Tuning a minibinder against a response regulatory domain

The target, a response regulatory domain-containing protein from Pseudomonadota: MNKVFKLLKFLIVEDNFLIAIDLEAQLLDMGHDVIGIATTAPAAIAMASVAKPDVAIIDLQLAEGTRGQDAAIALWQDFGVPSIIVSGSLHQVTDSEKSAMAPLAMLSKPLMPGELRRAINTAGRSASPGRD

The starting binder, 72 residues long: MVEVKEIAGMIVVRLELDGVDGFVVFDPDIPIEDDDQPSSGAQISIDKRADPEKTRRFFREAVEIFREVLAQ

Co-folded model of the target and the binder:
Amino acid sequence: MNKVFKLLKFLIVEDNFLIAIDLEAQLLDMGHDVIGIATTAPAAIAMASVAKPDVAIIDLQLAEGTRGQDAAIALWQDFGVPSIIVSGSLHQVTDSEKSAMAPLAMLSKPLMPGELRRAINTAGRSASPGRD
Amino acid sequence: MVEVKEIAGMIVVRLELDGVDGFVVFDPDIPIEDDDQPSSGAQISIDKRADPEKTRRFFREAVEIFREVLAQ
Repeated sequence: MNKVFKLLKFLIVEDNFLIAIDLEAQLLDMGHDVIGIATTAPAAIAMASVAKPDVAIIDLQLAEGTRGQDAAIALWQDFGVPSIIVSGSLHQVTDSEKSAMAPLAMLSKPLMPGELRRAINTAGRSASPGRD
Repeated sequence: MVEVKEIAGMIVVRLELDGVDGFVVFDPDIPIEDDDQPSSGAQISIDKRADPEKTRRFFREAVEIFREVLAQ
């Protein structure tokens, strides 16, 4: 295998500022880049259209009037941007929404130490062209 | 350079200022209450190497451009 795994660009979709900066810090510590933090689904869509992230981290519980599921679906279907879903309310995701989002991982809040890193590493293995 | 686009009902202001290249996404239905830092109605994407003071100036300039767009 001649390819090297490289730095990924992340979009964070989260309306809680402290949670968003914690997620950003974790991604930067892993050596990844963060193109921005969006607090609503329309803002996430607009950011992804311009900055073209590789992966989105999406909290399903977003600011009033928007749903994280809508952001994840649009990012995947319109831009091919896969998502890692983070939520305290995963039971609220319908089977239809889960299929439409095609998430790389679905994680329950609060995240345990290292849980995000492991989810990203697992997603990279699944998508890796390094399989013979 | 300055570019202004409408995407998903949001107004995106892209600019370069003092070596900082990036954009701000504005919700035209949410008033801007702080010209110096991002909020739910004004969210920023910039090169992470920009220092906080340059980031504030960048954001402030984007807000002024956005207000001009709204005023037509």

The site comprises a target loop, Ile35 to Thr40, and the largely nonpolar helical surface from Pro42 to Ala51, which the binder meets with four strands and nearby loops. All structures and binding outcomes here are computed, not measured. Each mutant is built on the baseline, the best design so far. Residues belong to the binder unless marked as the target's.

Ala8, in a loop, rests against target Ile45. What does Ala8 to Leu do? Computed binding goes down sharply, and no reliable complex emerges. The loop may lack room for a larger side chain.

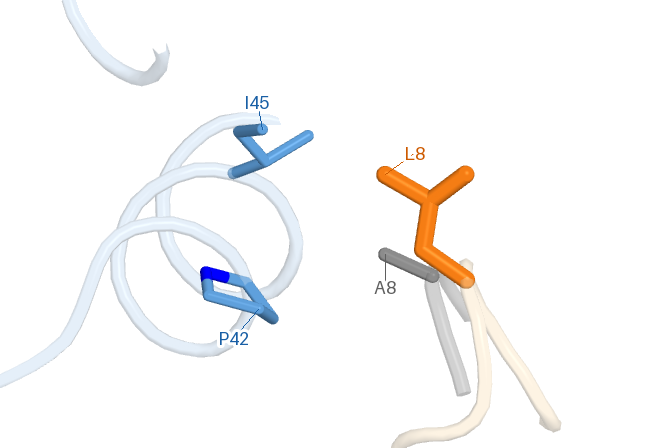
Ala8 to Leu beside target Pro42 and Ile45, with the old side chain gray, the new one orange and target residues blue. These views use one predicted model apiece and draw its polar contacts as dashes; the description keeps to bonds found in a majority of the models.

Val12, on the second strand, grazes target Ala46 and Val50. How does Val12 to Arg fare? It comes out far behind in the prediction, with no settled placement. A long, charged side chain probably suits this nonpolar patch poorly.

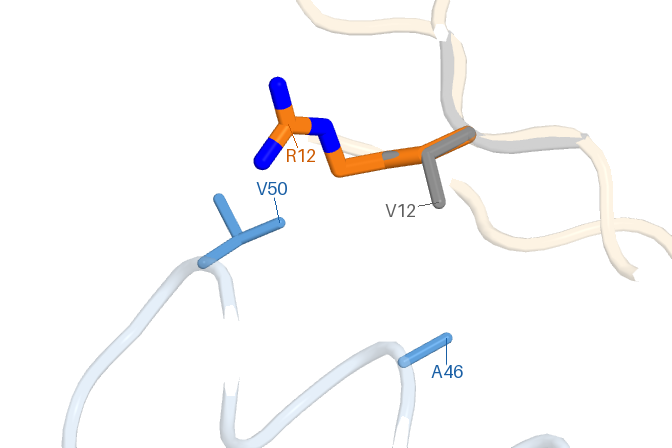
Val12 to Arg, laid onto the baseline's pose, near target Ala46 and Val50.

On the fourth strand, Gln43 touches target Ala38 and hydrogen-bonds to target Thr39, backbone included, while Ser45 hydrogen-bonds to the backbone of target Ile35. Loop residue Ile30 makes no lasting contact. What follows from Ile30 to Ala, Gln43 to Tyr and Ser45 to Met together? Predicted binding is essentially unchanged, and the baseline stays. Tyr43 lies against target Ile37, Ala38, Ala43 and Met47 and still bonds to Thr39, while Met45 trades the serine's hydrogen bond for packing on target Ile35 and Met47. Val12 gains contact with target Val50, but Phe23 loses target Met47 and Ala51, and Val25 loses target Ala46. Gains and losses may cancel.

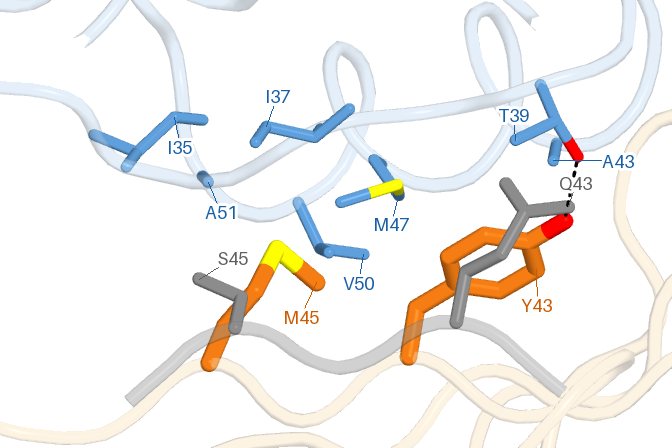
Gln43 to Tyr and Ser45 to Met, with target residues including Ile35, Thr39 and Met47.

Met10, on the second strand, covers target Pro42, Ala43 and Ala46. What happens with Met10 to Tyr? The mutant underperforms badly in silico and cannot be placed with confidence. Flexible methionine likely follows the helix surface in a way a rigid ring cannot.

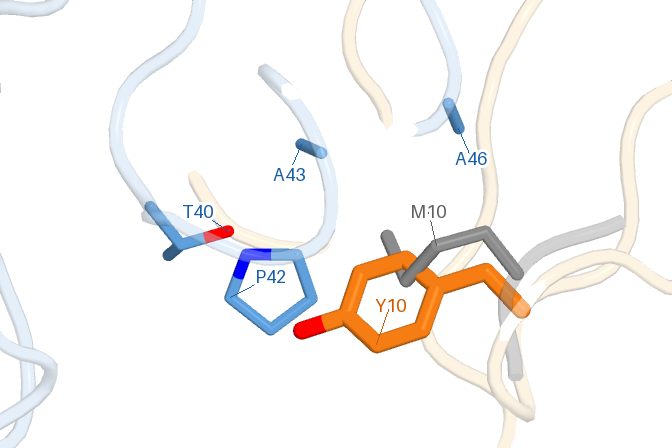
Met10 to Tyr near target Thr40, Pro42, Ala43 and Ala46.

Ala8 touches target Ile45, loop residue Ser40 brushes target Thr39, and Ser45 bonds to target Ile35. What about Ala8 to Glu, Ser40 to Leu and Ser45 to Tyr? Predicted binding is greatly reduced, and the pose is uncertain. Crowding at position 8 would fit the earlier leucine result, but any of the three could contribute.

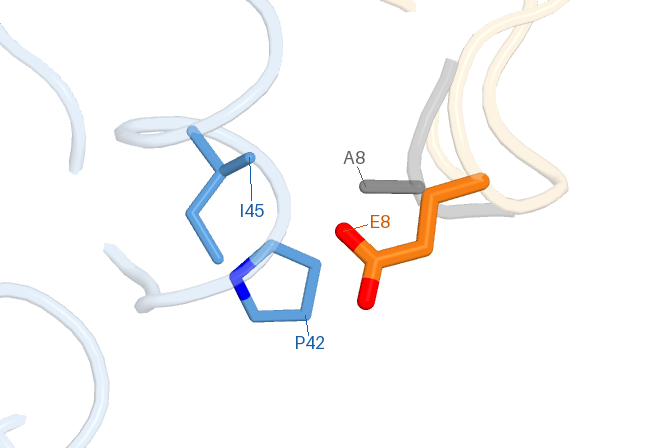
Ala8 to Glu, laid onto the baseline's pose, near target Pro42 and Ile45.

Ile7, on the first strand, sits against target Ala46 and Ser49. Does Ile7 to Leu matter? It is predicted to weaken binding and leaves no dependable pose. The two residues are the same size, so the position of the branch probably counts.

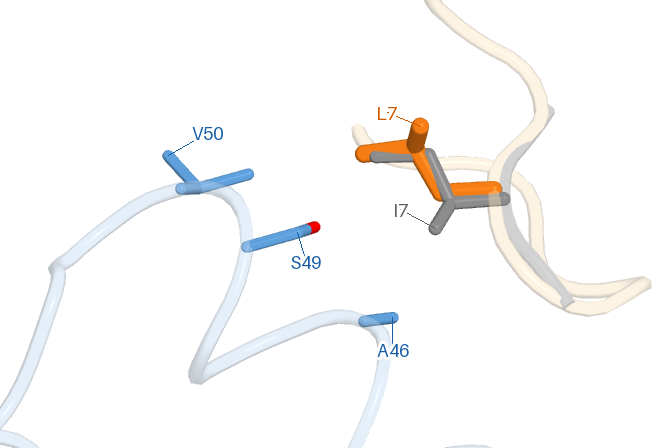
Ile7 to Leu beside target Ala46, Ser49 and Val50.

Ile7, Ala8 and Met10 together line the target helix from Pro42 to Ser49. How do Ile7 to Phe, Ala8 to Val and Met10 to Leu perform? Computed binding goes down steeply, with no trustworthy complex. All three remain hydrophobic, suggesting that shape matters here, though their effects cannot be separated.

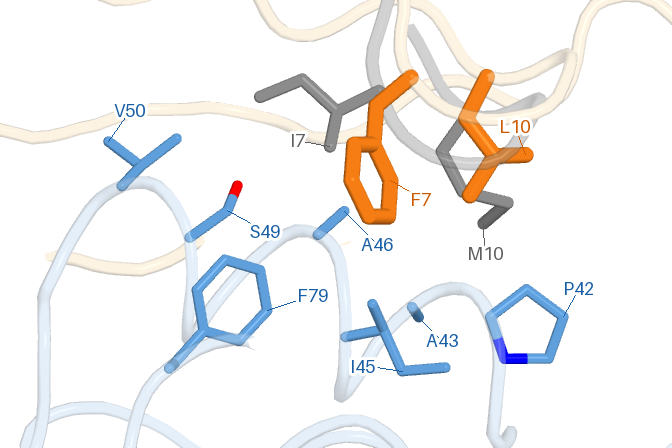
Ile7 to Phe and Met10 to Leu, with target residues including Pro42, Ala46 and Ser49.

Ile44, on the fourth strand, only skims target Gly36 and Met47. What does Ile44 to Leu change? It comes out about level in the prediction and is not kept. Leu44 lightly touches the same residues and target Ile35, probably too loosely to matter.

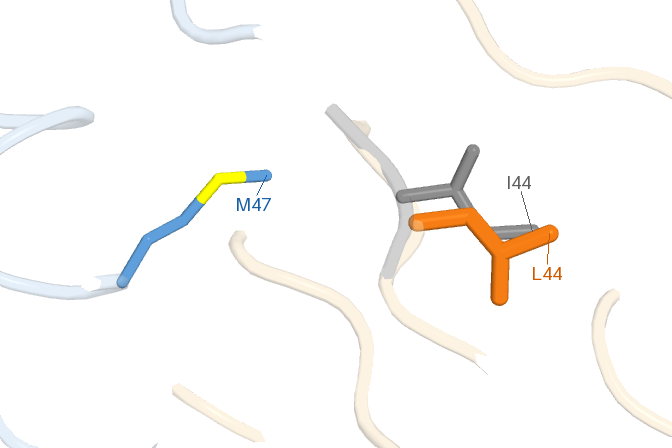
Ile44 to Leu near target Met47.

Val25, on the third strand, meets target Ala43, Ala46 and Met47. Gln43 bonds to target Thr39, and loop residue Lys48 forms a salt bridge with target Glu24. What results from Val25 to Ala, Gln43 to Phe and Lys48 to Tyr? The mutant falls far behind in the prediction, without a clear binding mode. Alanine offers less packing, phenylalanine no side-chain hydrogen bond and tyrosine no charge, and any of these might be responsible.

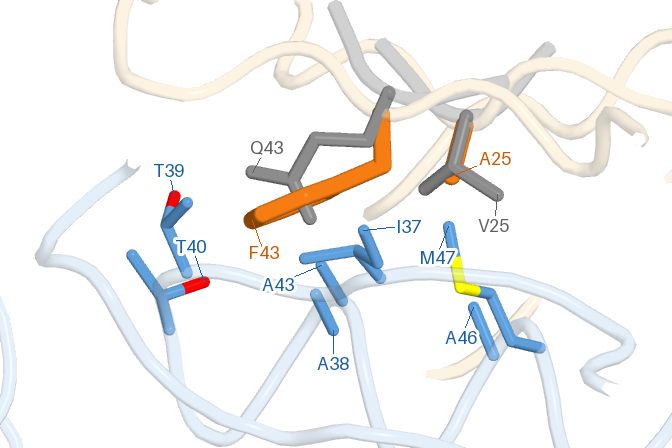
Gln43 to Phe and Val25 to Ala, with target residues including Thr39, Ala46 and Met47.

Phe23, on the third strand, lies over target Met47, Val50 and Ala51. What is the effect of Phe23 to Gly? Predicted binding is much reduced, and no pose is convincing. Losing the ring likely uncovers this patch, and glycine may also loosen the strand.

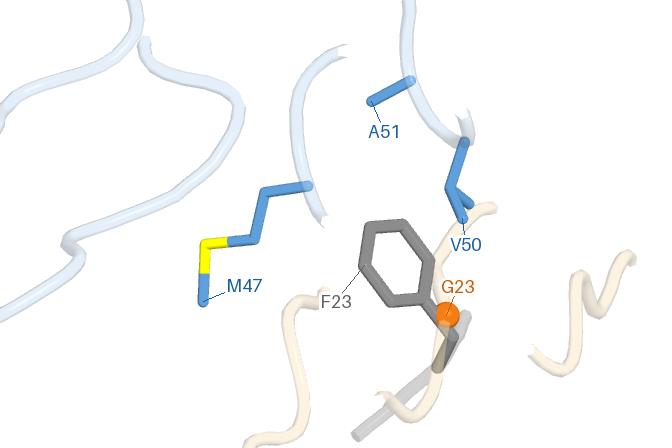
Phe23 to Gly facing target Met47, Val50 and Ala51.

And Phe23 to Tyr, against those same target residues? This too underperforms heavily in silico, leaving the binder's placement unresolved. The added hydroxyl may be buried without a partner, so both results point to a need for a wholly nonpolar ring.

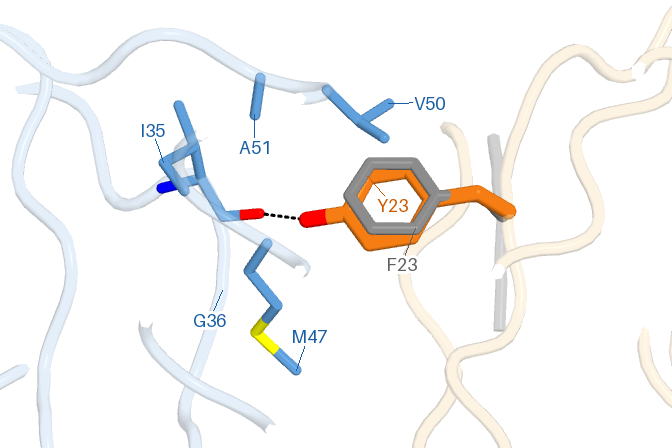
Phe23 to Tyr near target Ile35, Gly36, Met47, Val50 and Ala51.

Glu61, in the binder's helix, has no regular contact with the target. What does Glu61 to Arg do? Computed binding goes up, and the mutant becomes the baseline. Arg61 makes no lasting contact either, so the contacts do not explain the gain.

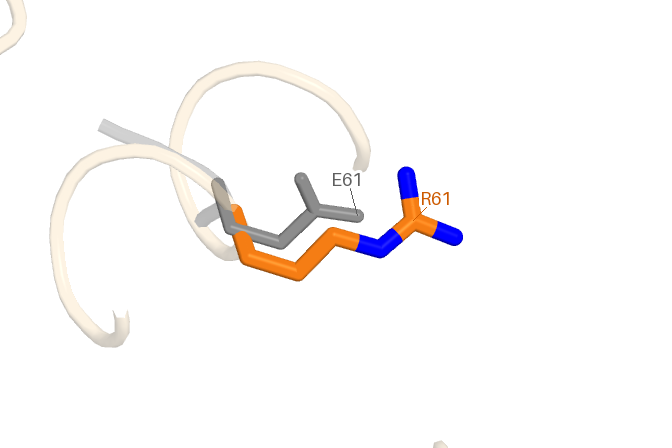
Glu61 to Arg, with no target residue close enough to draw.

Ser45 still bonds to the backbone of target Ile35. How does Ser45 to Val compare? It is predicted to weaken binding greatly. The hydrogen bond disappears, and Val45 and Gln43 now press on target Met47, while Val25 loses that contact and Gln43 leaves target Ala38. Methionine also gave up the bond, without a net cost, so either valine's branched shape adds to the harm or methionine's companion mutations compensated.

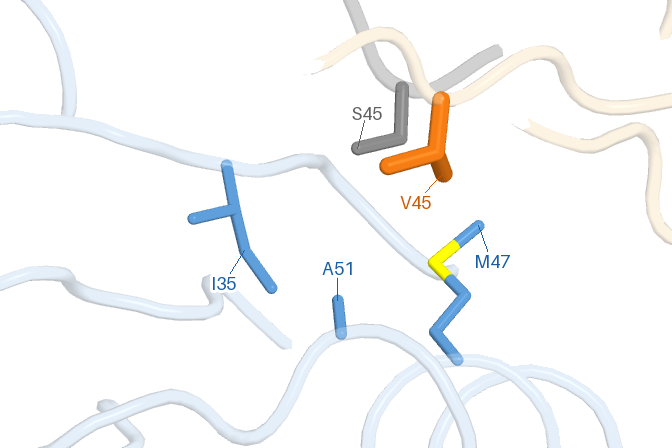
Ser45 to Val beside target Ile35, Met47 and Ala51.

Gln43 engages target Ala38 and Thr39, Ile44 brushes target Ile35, Gly36 and Met47, and helix residue Thr55 has no stable contact. What comes of Gln43 to Tyr, Ile44 to Leu and Thr55 to Val? Predicted binding is improved, and all three join the baseline. Tyr43 gives up the backbone bond but still hydrogen-bonds to target Thr39 and extends its packing to target Ala43 and Met47, while Val25 loses target Ala43. Leu44 and Val55 add no contacts. The ring's wider reach is a plausible cause, but no mutant tests it alone.

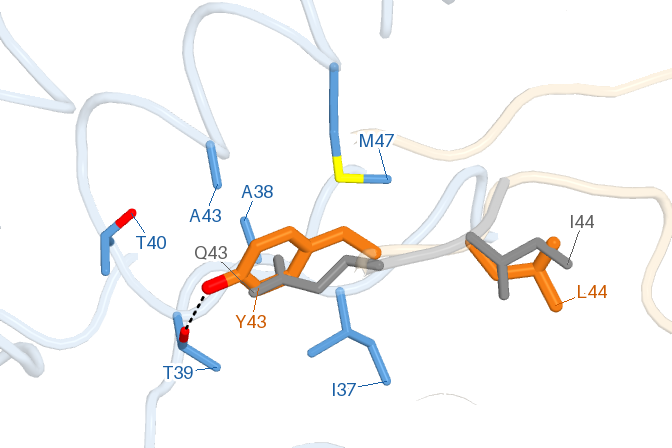
Gln43 to Tyr and Ile44 to Leu, with target residues including Ala38, Thr39, Ala43 and Met47.

The binder's Ala50 lies in a loop, without steady target contact. Does Ala50 to Val make a difference? Predicted binding is about the same, so the baseline stands. The valine likewise finds no partner on the target.

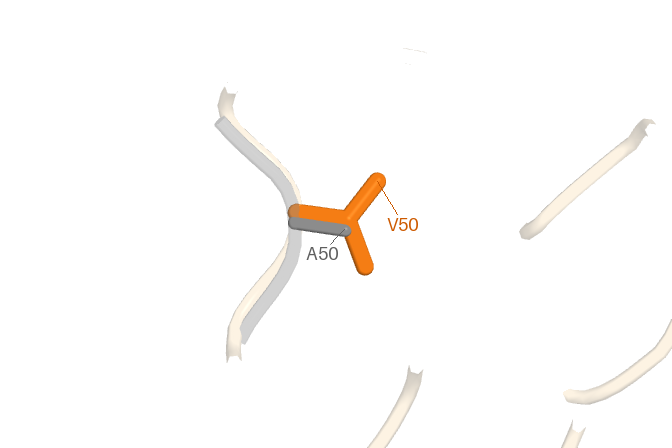
Binder Ala50 to Val, with no target residue near enough to show.

Val25 now rests on target Ala46 and Met47, while neither Ile30 nor, in this baseline, Lys48 holds a consistent contact. What of Val25 to Leu, Ile30 to His and Lys48 to Phe? Computed binding goes down a long way, and the complex is poorly defined. Leucine may crowd the target helix, although the loop mutations could also disturb the binder.

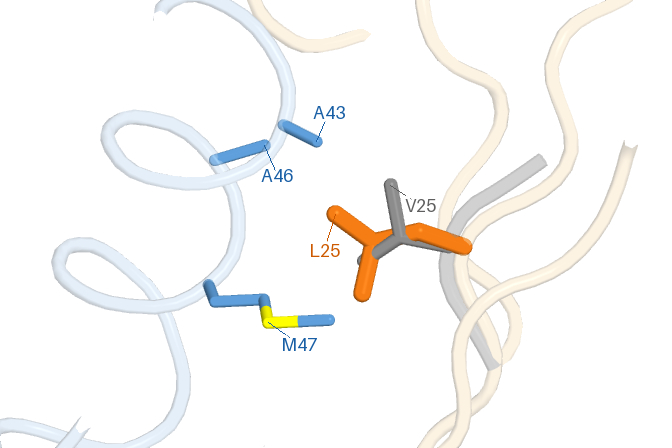
Val25 to Leu near target Ala43, Ala46 and Met47.

Arg14, on the second strand, just reaches target Val50. How does Arg14 to Ile fare? It comes out ahead in the prediction and is kept. Ile14 packs against target Val50, probably because a compact, strand-favoring hydrophobic residue matches valine better than a charged one does.

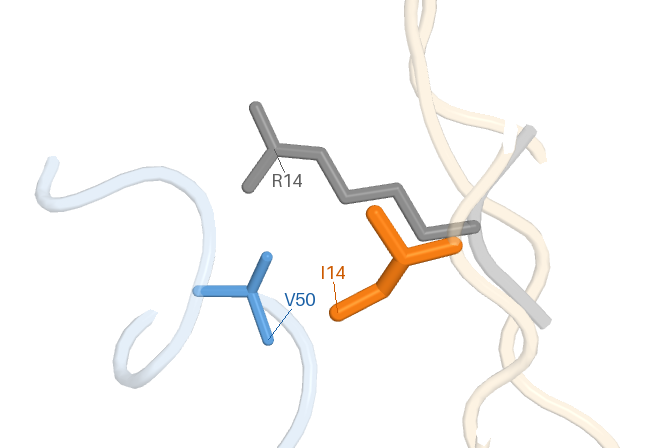
Arg14 to Ile beside target Val50.

The best design carries Arg14 to Ile, Gln43 to Tyr, Ile44 to Leu, Thr55 to Val and Glu61 to Arg. It far outperforms the start in silico and has a confidently predicted interface.

Its sequence: MVEVKEIAGMIVVILELDGVDGFVVFDPDIPIEDDDQPSSGAYLSIDKRADPEKVRRFFRRAVEIFREVLAQ

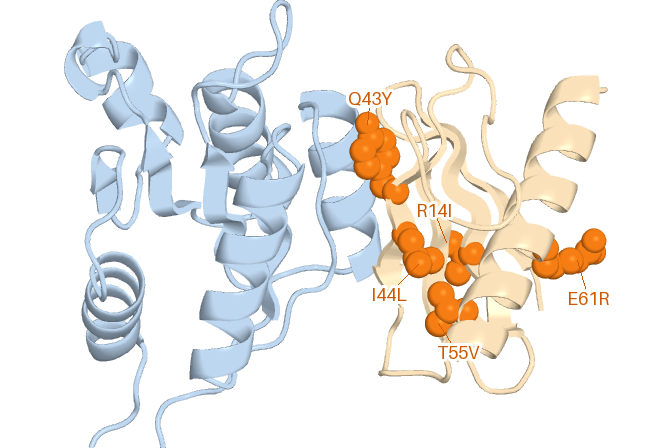
The whole final complex, with the target pale blue, the binder pale orange and side chains that differ from the start as orange spheres.

Against the target helix, the predictions favor a closely fitted nonpolar face: branched Ile7, small Ala8, flexible Met10, compact Val25 and the plain ring of Phe23, extended by Ile14 over target Val50. Along the target loop they favor hydrogen bonds, from Ser45 to the backbone of target Ile35 and from position 43 to target Thr39. Tyrosine there also reaches the helix, though its support comes only from combined mutations. They disfavor enlarging Ala8, putting arginine at position 12 or a hydroxyl on Phe23, replacing Ser45 with valine, and reshaping side chains that already pack against the helix, even with similar hydrophobic ones.